Side-chain swaps in a nanobody designed against a DUF721 domain-containing protein

Target, a DUF721 domain-containing protein from Ignavibacteriota: MLNKEYKSISEIIKDSAELNVIKQTADEYGVVNRFEEIFPELSKVAKPEKIESGFLTVKVENSVWRSELLYQKENLINKINSFFNKKIVTNIKFK

Starting nanobody, numbered sequentially along the chain: DVQLQASGGGSVQAGGSLRLSCVASQNNPDFPLPGWYRQVPGSQRERVALIFLDFPNYAGSVEGRFTISRDNAKNSIYLQMNNLKPEDSAVYYCRALSTKEYWGQGTQVTVSS

Predicted starting complex, target first:
């Protein structure tokens, strides 16, 4: 008599993919929620809006600040990822 | 309203050193992105050094020779300039960037060959 309770390969892959989405969503939430903790100096000039698949969108109303932050993009990414000890952010858009 | 006062400029021979100071004149204004810029007549003001999120950042032409620092208790930033070259001759401006951009009045640095 064969056991009927094992999961198919496709069900295992689906369950793993759902867990990865949950982990990624939690990580991305952490970037947005703790942005001010990472960058207290930017709290009055830059507001994180969302992050999608490693792409962080940051609202910066001041054009001088937007230009400076764009110049510093890689340093911002590195500081975020070092804070979480994980590569969460791959790029930033300033709008 | 914040006013920045830059000082420490002067004339030196090539290879010499100068230290620039910039003091904010108002109540403990936030210095989230303080920096030094320089300008020669006929050119745009160019970035020399700034402190970005506690990390110093330098133009390639001055890296290894100039050191930016700050003392938040004194509302001051400094630029230590070593091994000066004639091409470093310019008016040096300090800048503080918060919600607004604030500039000092500049201090002249002249380096003779």
């Amino acid at each position: 008599m064969l056991n009927k309770e094992y999961k198919s390969i496709s069900e295992i892959i689906k369950d793993s993919a759902e867990l990865n989405v949950i982990k990624q969503t939690a990580d991305e939430y952490g970037v947005v929620n703790r942005f001010e903790e990472i960058f207290p100096e930017l709290s009055k000039v830059a507001k994180p809006e969302k992050i999608e698949s490693g792409f962080l969108t940051v609202k910066v109303e001041n054009s001088v600040w937007r230009s400076e932050l764009l110049y510093q993009k890689e340093n911002l990414i590195n500081k975020i990822n070092s804070f979480f000890n994980k590569k969460i952010v791959t790029n930033i858009k300033f709008k | 309203d914040v006013q920045l006062q830059a000082s420490g400029g002067g004339s030196v021979q090539a290879g010499g050193s100068l230290r620039l100071s910039c003091v904010a004149s108002q109540n403990n204004p936030d210095f989230p992105l303080p920096g030094w810029y320089r300008q020669v007549p006929g050119s745009q003001r160019e970035r020399v050094a700034l402190i970005f999120l506690d990390f110093p950042n330098y133009a390639g032409s001055v890296e290894g020779r100039f050191t930016i620092s700050r003392d938040n208790a004194k509302n001051s930033i400094y630029l230590q300039m070593n091994n000066l070259k004639p091409e470093d001759s310019a008016v040096y401006y300090c800048r503080a960037l918060s919600t607004k951009e604030y500039w000092g009045q500049g201090t002249q640095v002249t380096v003779s060959s």

All structures and binding effects here are model predictions, and experiments might show otherwise.

Candidate 1. Swapping D to N at position 54 (CDR2), L to T at position 97 and T to M at position 99 (both CDR3) was predicted to reduce binding. Originally, D54 lay near the target's like-charged E41, L97 rested against its V64 and W65, and the T99 backbone hydrogen-bonded to its N62. The variant could not be placed reliably, and no single swap could be blamed.

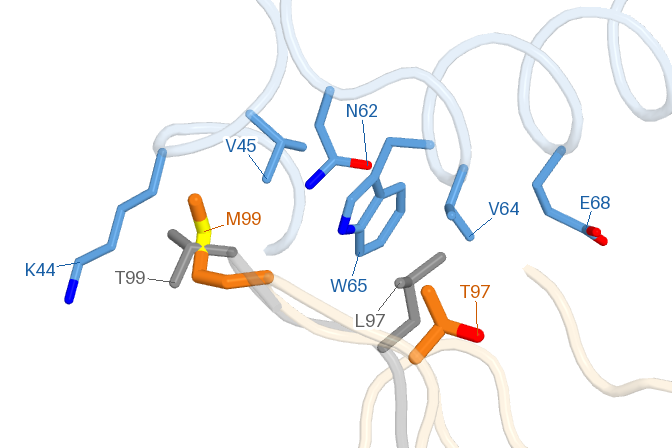
L to T at position 97 and T to M at position 99 near target N62, V64 and W65, with old side chains gray, new ones orange and target residues blue. Only one of the repeated predictions is pictured each time, with dashes for its possible hydrogen bonds; the discussion ignores those that don't recur across predictions.

Candidate 2. Swapping F to D at position 55 (CDR2) stabilized the modelled complex. The phenylalanine had only grazed target K79, whereas the aspartate formed a salt bridge with it, and binder L53 gained contact with the same lysine. Charge pairing probably served this site better than a loosely engaged ring. This became the best design so far.

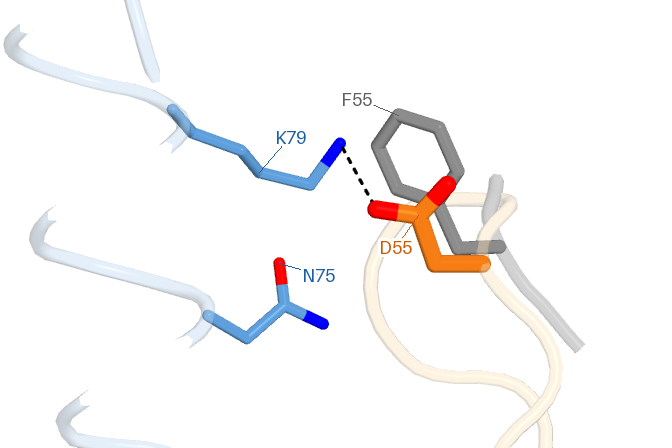
F to D at position 55, with target N75 and K79.

Candidate 3. With F to M at position 52 (CDR2), predicted engagement faded. The ring had lain against target L69, Q72, N75 and L76, and the variant had no dependable binding geometry. Flexible methionine, though hydrophobic, may have been a poor substitute for a flat, rigid ring.

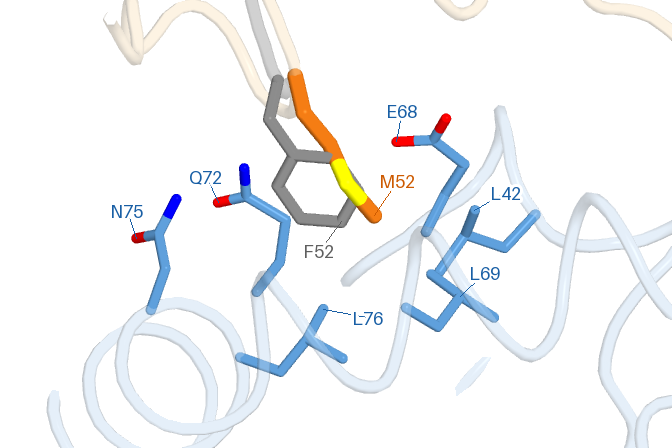
F to M at position 52, with target L69, Q72, N75 and L76.

Candidate 4. The predicted outcome of F to E at position 52, D to H at position 55 and T to V at position 99 was a large loss. No reliable complex emerged. Placing a charge beside target L69 and L76 and removing the acid paired with target K79 were both plausible causes, while T99 had only brushed target N62.

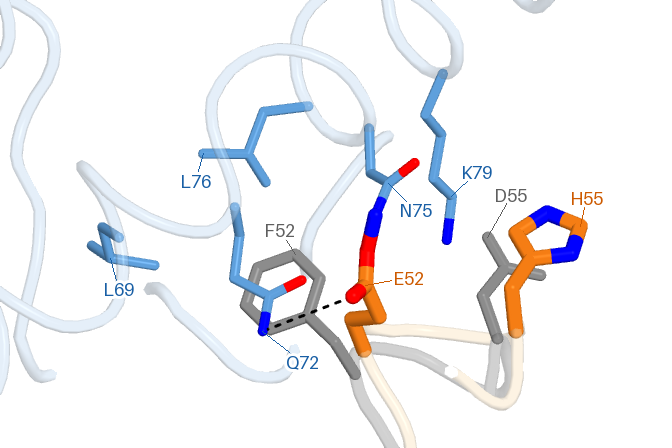
F to E at position 52 and D to H at position 55, with target L69, L76 and K79.

Candidate 5. As a result of N to I at position 28 (CDR1), N to Q at position 57 (CDR2) and E to D at position 101 (CDR3), predicted affinity increased. The longer Q57 hydrogen-bonded to target Q72, which N57 had scarcely reached. Position 28 still made no stable contact, position 101 still skimmed target V64, and framework Y37 lost its hydrogen bond to target E68. The new bond was a plausible but unisolated cause, and all three swaps were carried forward.

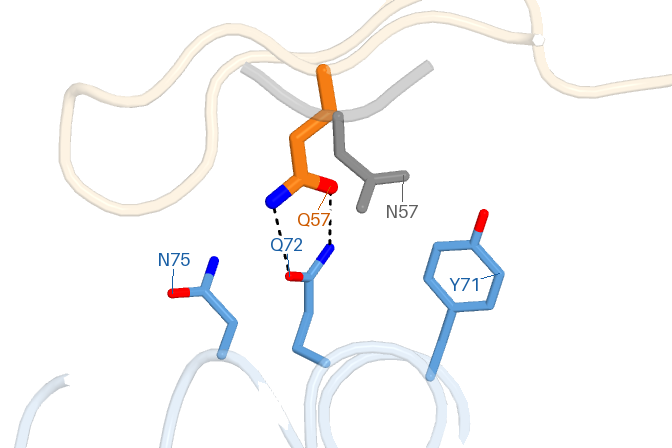
N to Q at position 57, with target Y71, Q72 and N75.

Candidate 6. After F to N at position 52, L to R at position 53 (CDR2) and T to W at position 99, the binder was expected to hold on far more loosely than the best design so far. Its placement became uncertain. F52 had contacted target L69, Q72 and L76, and L53 target F39, E41 and K79, so two hydrophobic anchors had turned polar at once. A bulky ring also replaced T99, which had lightly touched target N62 and W65, and the effects could not be separated.

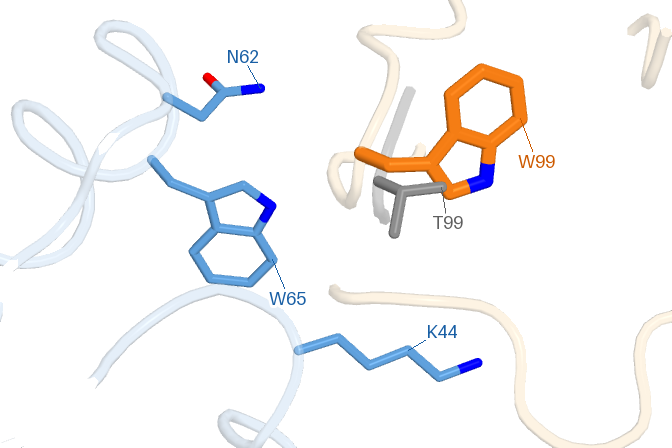
T to W at position 99, with the variant laid onto the earlier design's pose near target K44, N62 and W65.

Candidate 7. Swapping F to Y at position 52 was predicted to reduce binding sharply. Although only a hydroxyl was added, no convincing arrangement remained. The site formed by target L69, Q72 and L76 apparently could not accommodate the extra length or polarity.

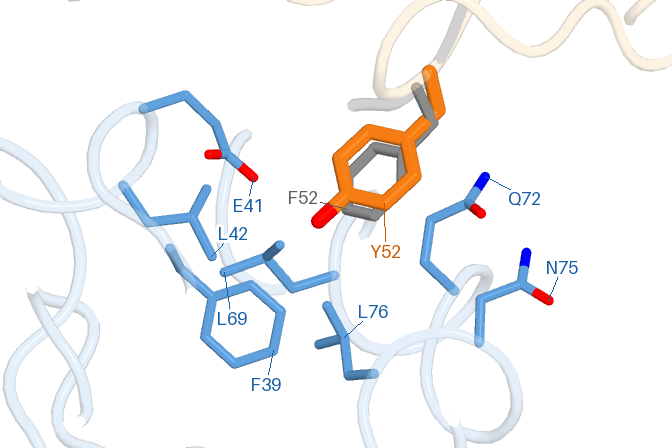
F to Y at position 52, with target L69, Q72 and L76.

Candidate 8. Swapping R to T at position 95 (CDR3) greatly destabilized the modelled complex. The arginine had formed a salt bridge with target E68, whereas the short, neutral threonine made no lasting contact. This suggested that the charge pair was central to the interface.

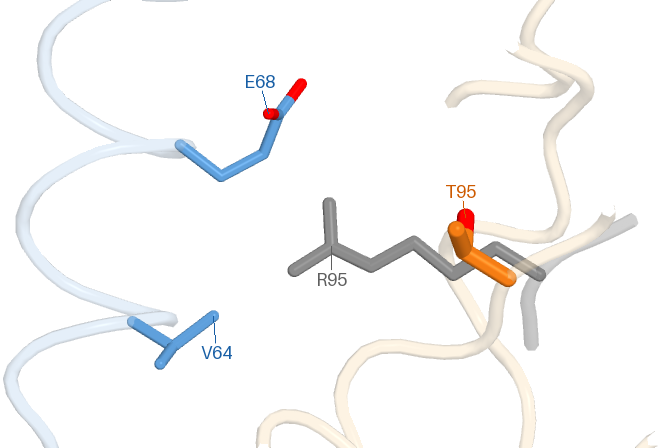
R to T at position 95, with target V64 and E68.

Candidate 9. With D to Y at position 55, engagement likely faded. In the best design so far, the aspartate was modelled only lightly touching target N75 and K79, and the tyrosine kept no consistent contact. Even a loosely held negative charge may have helped near the lysine.

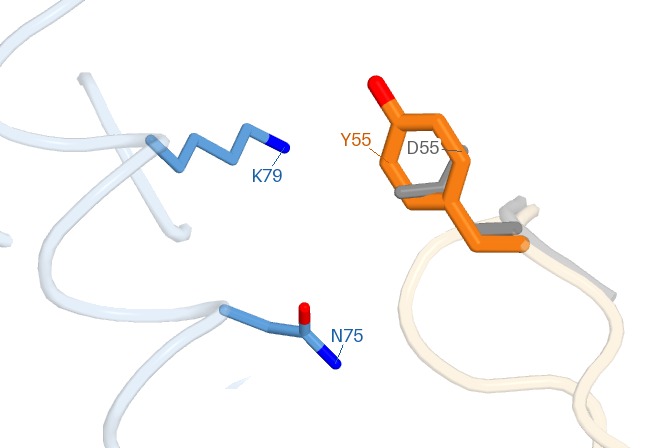
D to Y at position 55, with target N75 and K79.

Candidate 10. The predicted outcome of P to V at position 34 (CDR1) was an improvement. Neither residue made steady contact with the target, but binder P32 gained contacts with target E41 and L42, and binder F52 with target W65. Removing proline's backbone constraint may have let the neighbouring residues settle closer. The swap was carried forward.

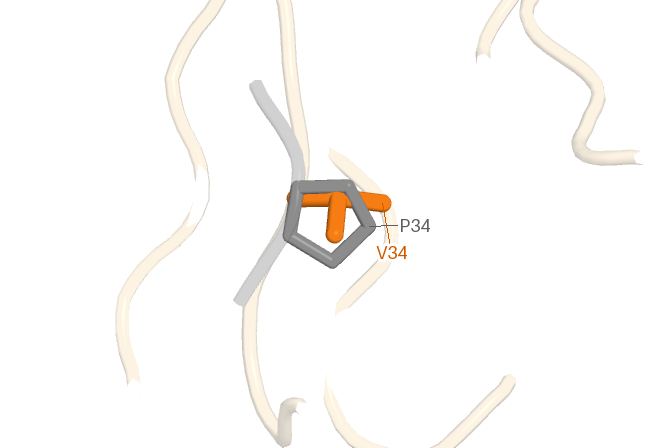
P to V at position 34, with no target residue close enough to be drawn.

Candidate 11. Following T to D at position 99, predicted affinity held roughly level. The threonine's contact with target K44 disappeared, but the backbone hydrogen bond to target N62 persisted, suggesting that the main chain mattered more here. The swap was not kept.

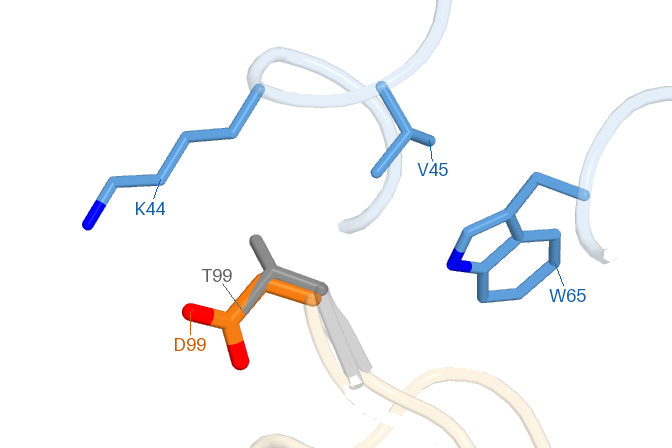
T to D at position 99, with target K44, V45 and W65.

Candidate 12. After L to K at position 33 (CDR1), the binder was expected to hold on more loosely than the best design so far. The lysine kept the leucine's contact with target E68 and added a salt bridge, while binder D101 lost contact with target V64. Since binder R47 and R95 already paired with E68, another positive charge may not have repaid the cost of shedding water.

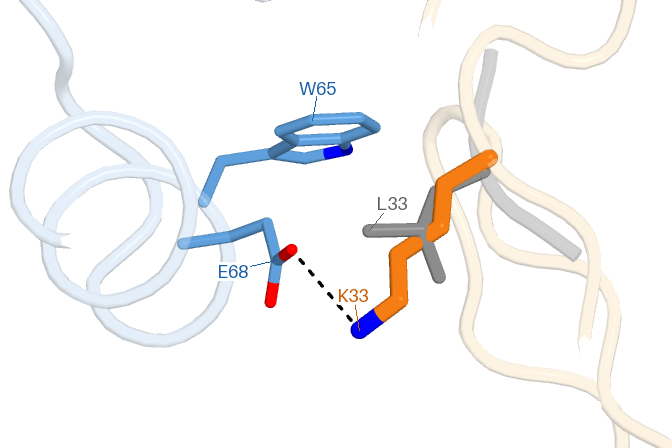
L to K at position 33, with target W65 and E68.

Candidate 13. Swapping L to Y at position 53, D to M at position 54 and L to D at position 97 was predicted to reduce binding greatly. The complex could not be modelled with confidence. L53 had nestled against target F39, E41, L42 and K79, and L97 against target V64, W65 and E68. Crowding the first site or putting an acid near E68 could have outweighed any relief of repulsion between D54 and target E41.

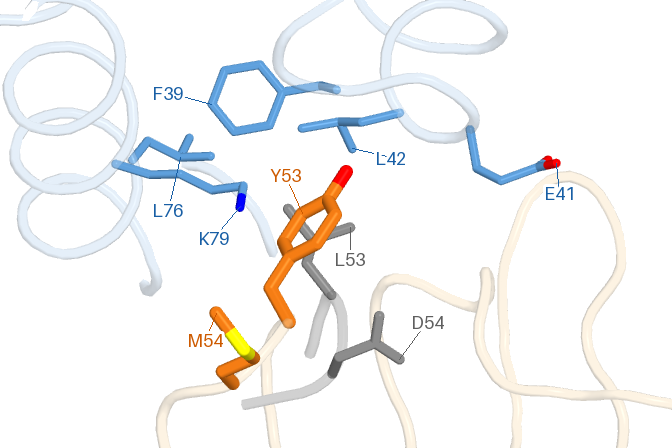
L to Y at position 53 and D to M at position 54, with target F39, E41, L42 and K79.

Candidate 14. Swapping L to I at position 97 destabilized the modelled complex. Isoleucine retained the contacts with target W65 and E68 but lost that with V64. Because the two residues are isomers, shape probably mattered in addition to hydrophobicity.

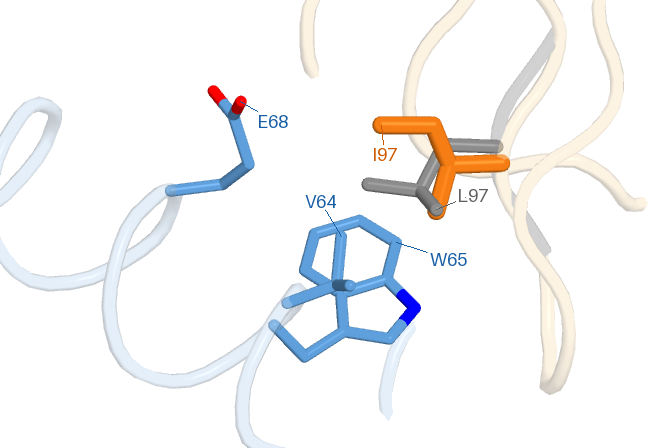
L to I at position 97, with target V64, W65 and E68.

Candidate 15. With S to W at position 98 (CDR3), engagement likely remained about steady. The backbone hydrogen bond to target W65 survived and the indole reached target K44, while binder D101 lost contact with target V64. The added bulk brought no evident benefit and was not kept.

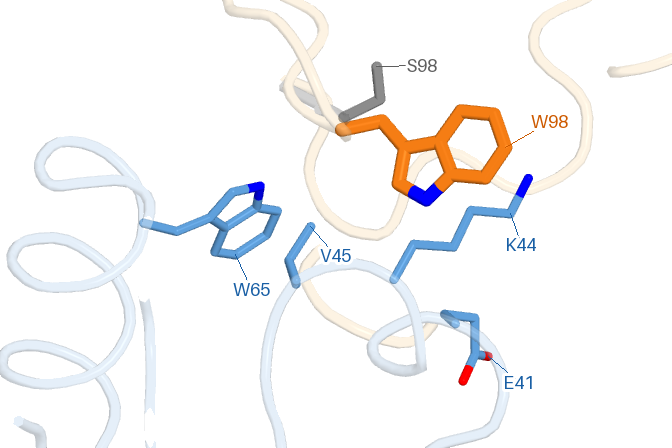
S to W at position 98, with target K44 and W65.

Candidate 16. The predicted outcome of P to V at position 29 (CDR1), D to F at position 55 and Q to E at position 57 was essentially no change. Position 29 remained out of steady contact, and E57 preserved the hydrogen bond to target Q72. F55 leaned against target N75 and K79, while binder D54 moved away from target E41 and took over the K79 salt bridge, perhaps compensating for the lost aspartate. Binder L53 and D101 lost contact with target K79 and V64, respectively. The swaps were not kept.

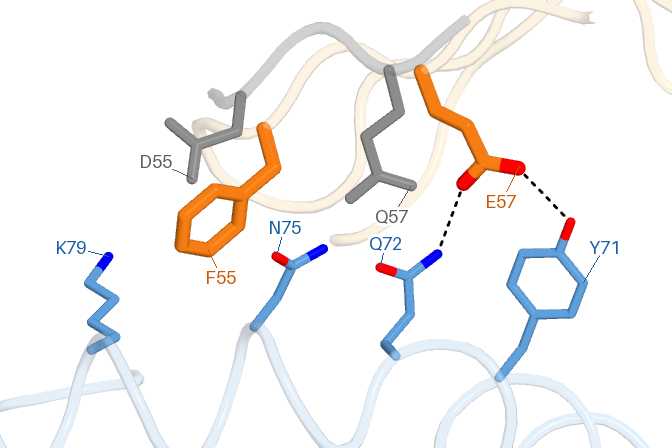
Q to E at position 57 and D to F at position 55, with target Q72, N75 and K79.

Candidate 17. As a result of P to Y at position 32 (CDR1), predicted affinity decreased. Proline had fitted against target E41, L42 and W65, whereas tyrosine met only E41. The compact ring probably suited this hydrophobic patch better.

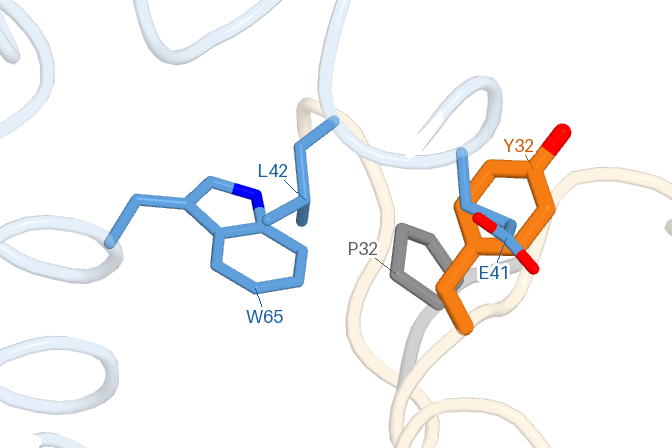
P to Y at position 32, with target E41, L42 and W65.

The best design overall was candidate 10, which carried N to I at position 28, P to V at position 34, F to D at position 55, N to Q at position 57 and E to D at position 101. It was predicted to bind far better than the starting nanobody, with moderate confidence in its interface.

Final design: DVQLQASGGGSVQAGGSLRLSCVASQNIPDFPLVGWYRQVPGSQRERVALIFLDDPQYAGSVEGRFTISRDNAKNSIYLQMNNLKPEDSAVYYCRALSTKDYWGQGTQVTVSS

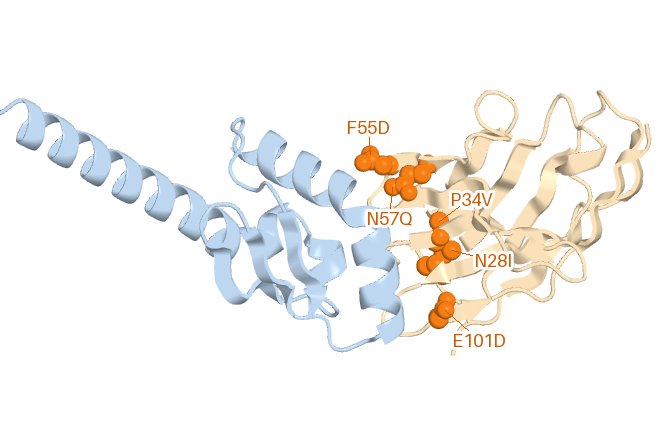
The whole final complex, with the target pale blue, the binder pale orange and side chains that differ from the start as orange spheres.

Overall, the predictions favored closely fitted hydrophobic side chains on this largely helical site: binder F52 against target W65, L69 and L76, L97 against V64 and W65, and P32 against L42 and W65. Binder L53 covered target F39 and L42, although it was never swapped alone. Favored polar features were binder R95 paired with target E68 (alongside the untested framework R47), a CDR2 acid near target K79, and possibly a glutamine-length hydrogen-bonding residue at position 57 for target Q72. Valine was preferred to proline at position 34, and positions 98 and 99, which bonded through their backbones, each tolerated a substitution. The predictions argued against replacing F52 or L97 even conservatively, removing R95, placing tyrosine at position 32 or 55, or adding a lysine at position 33.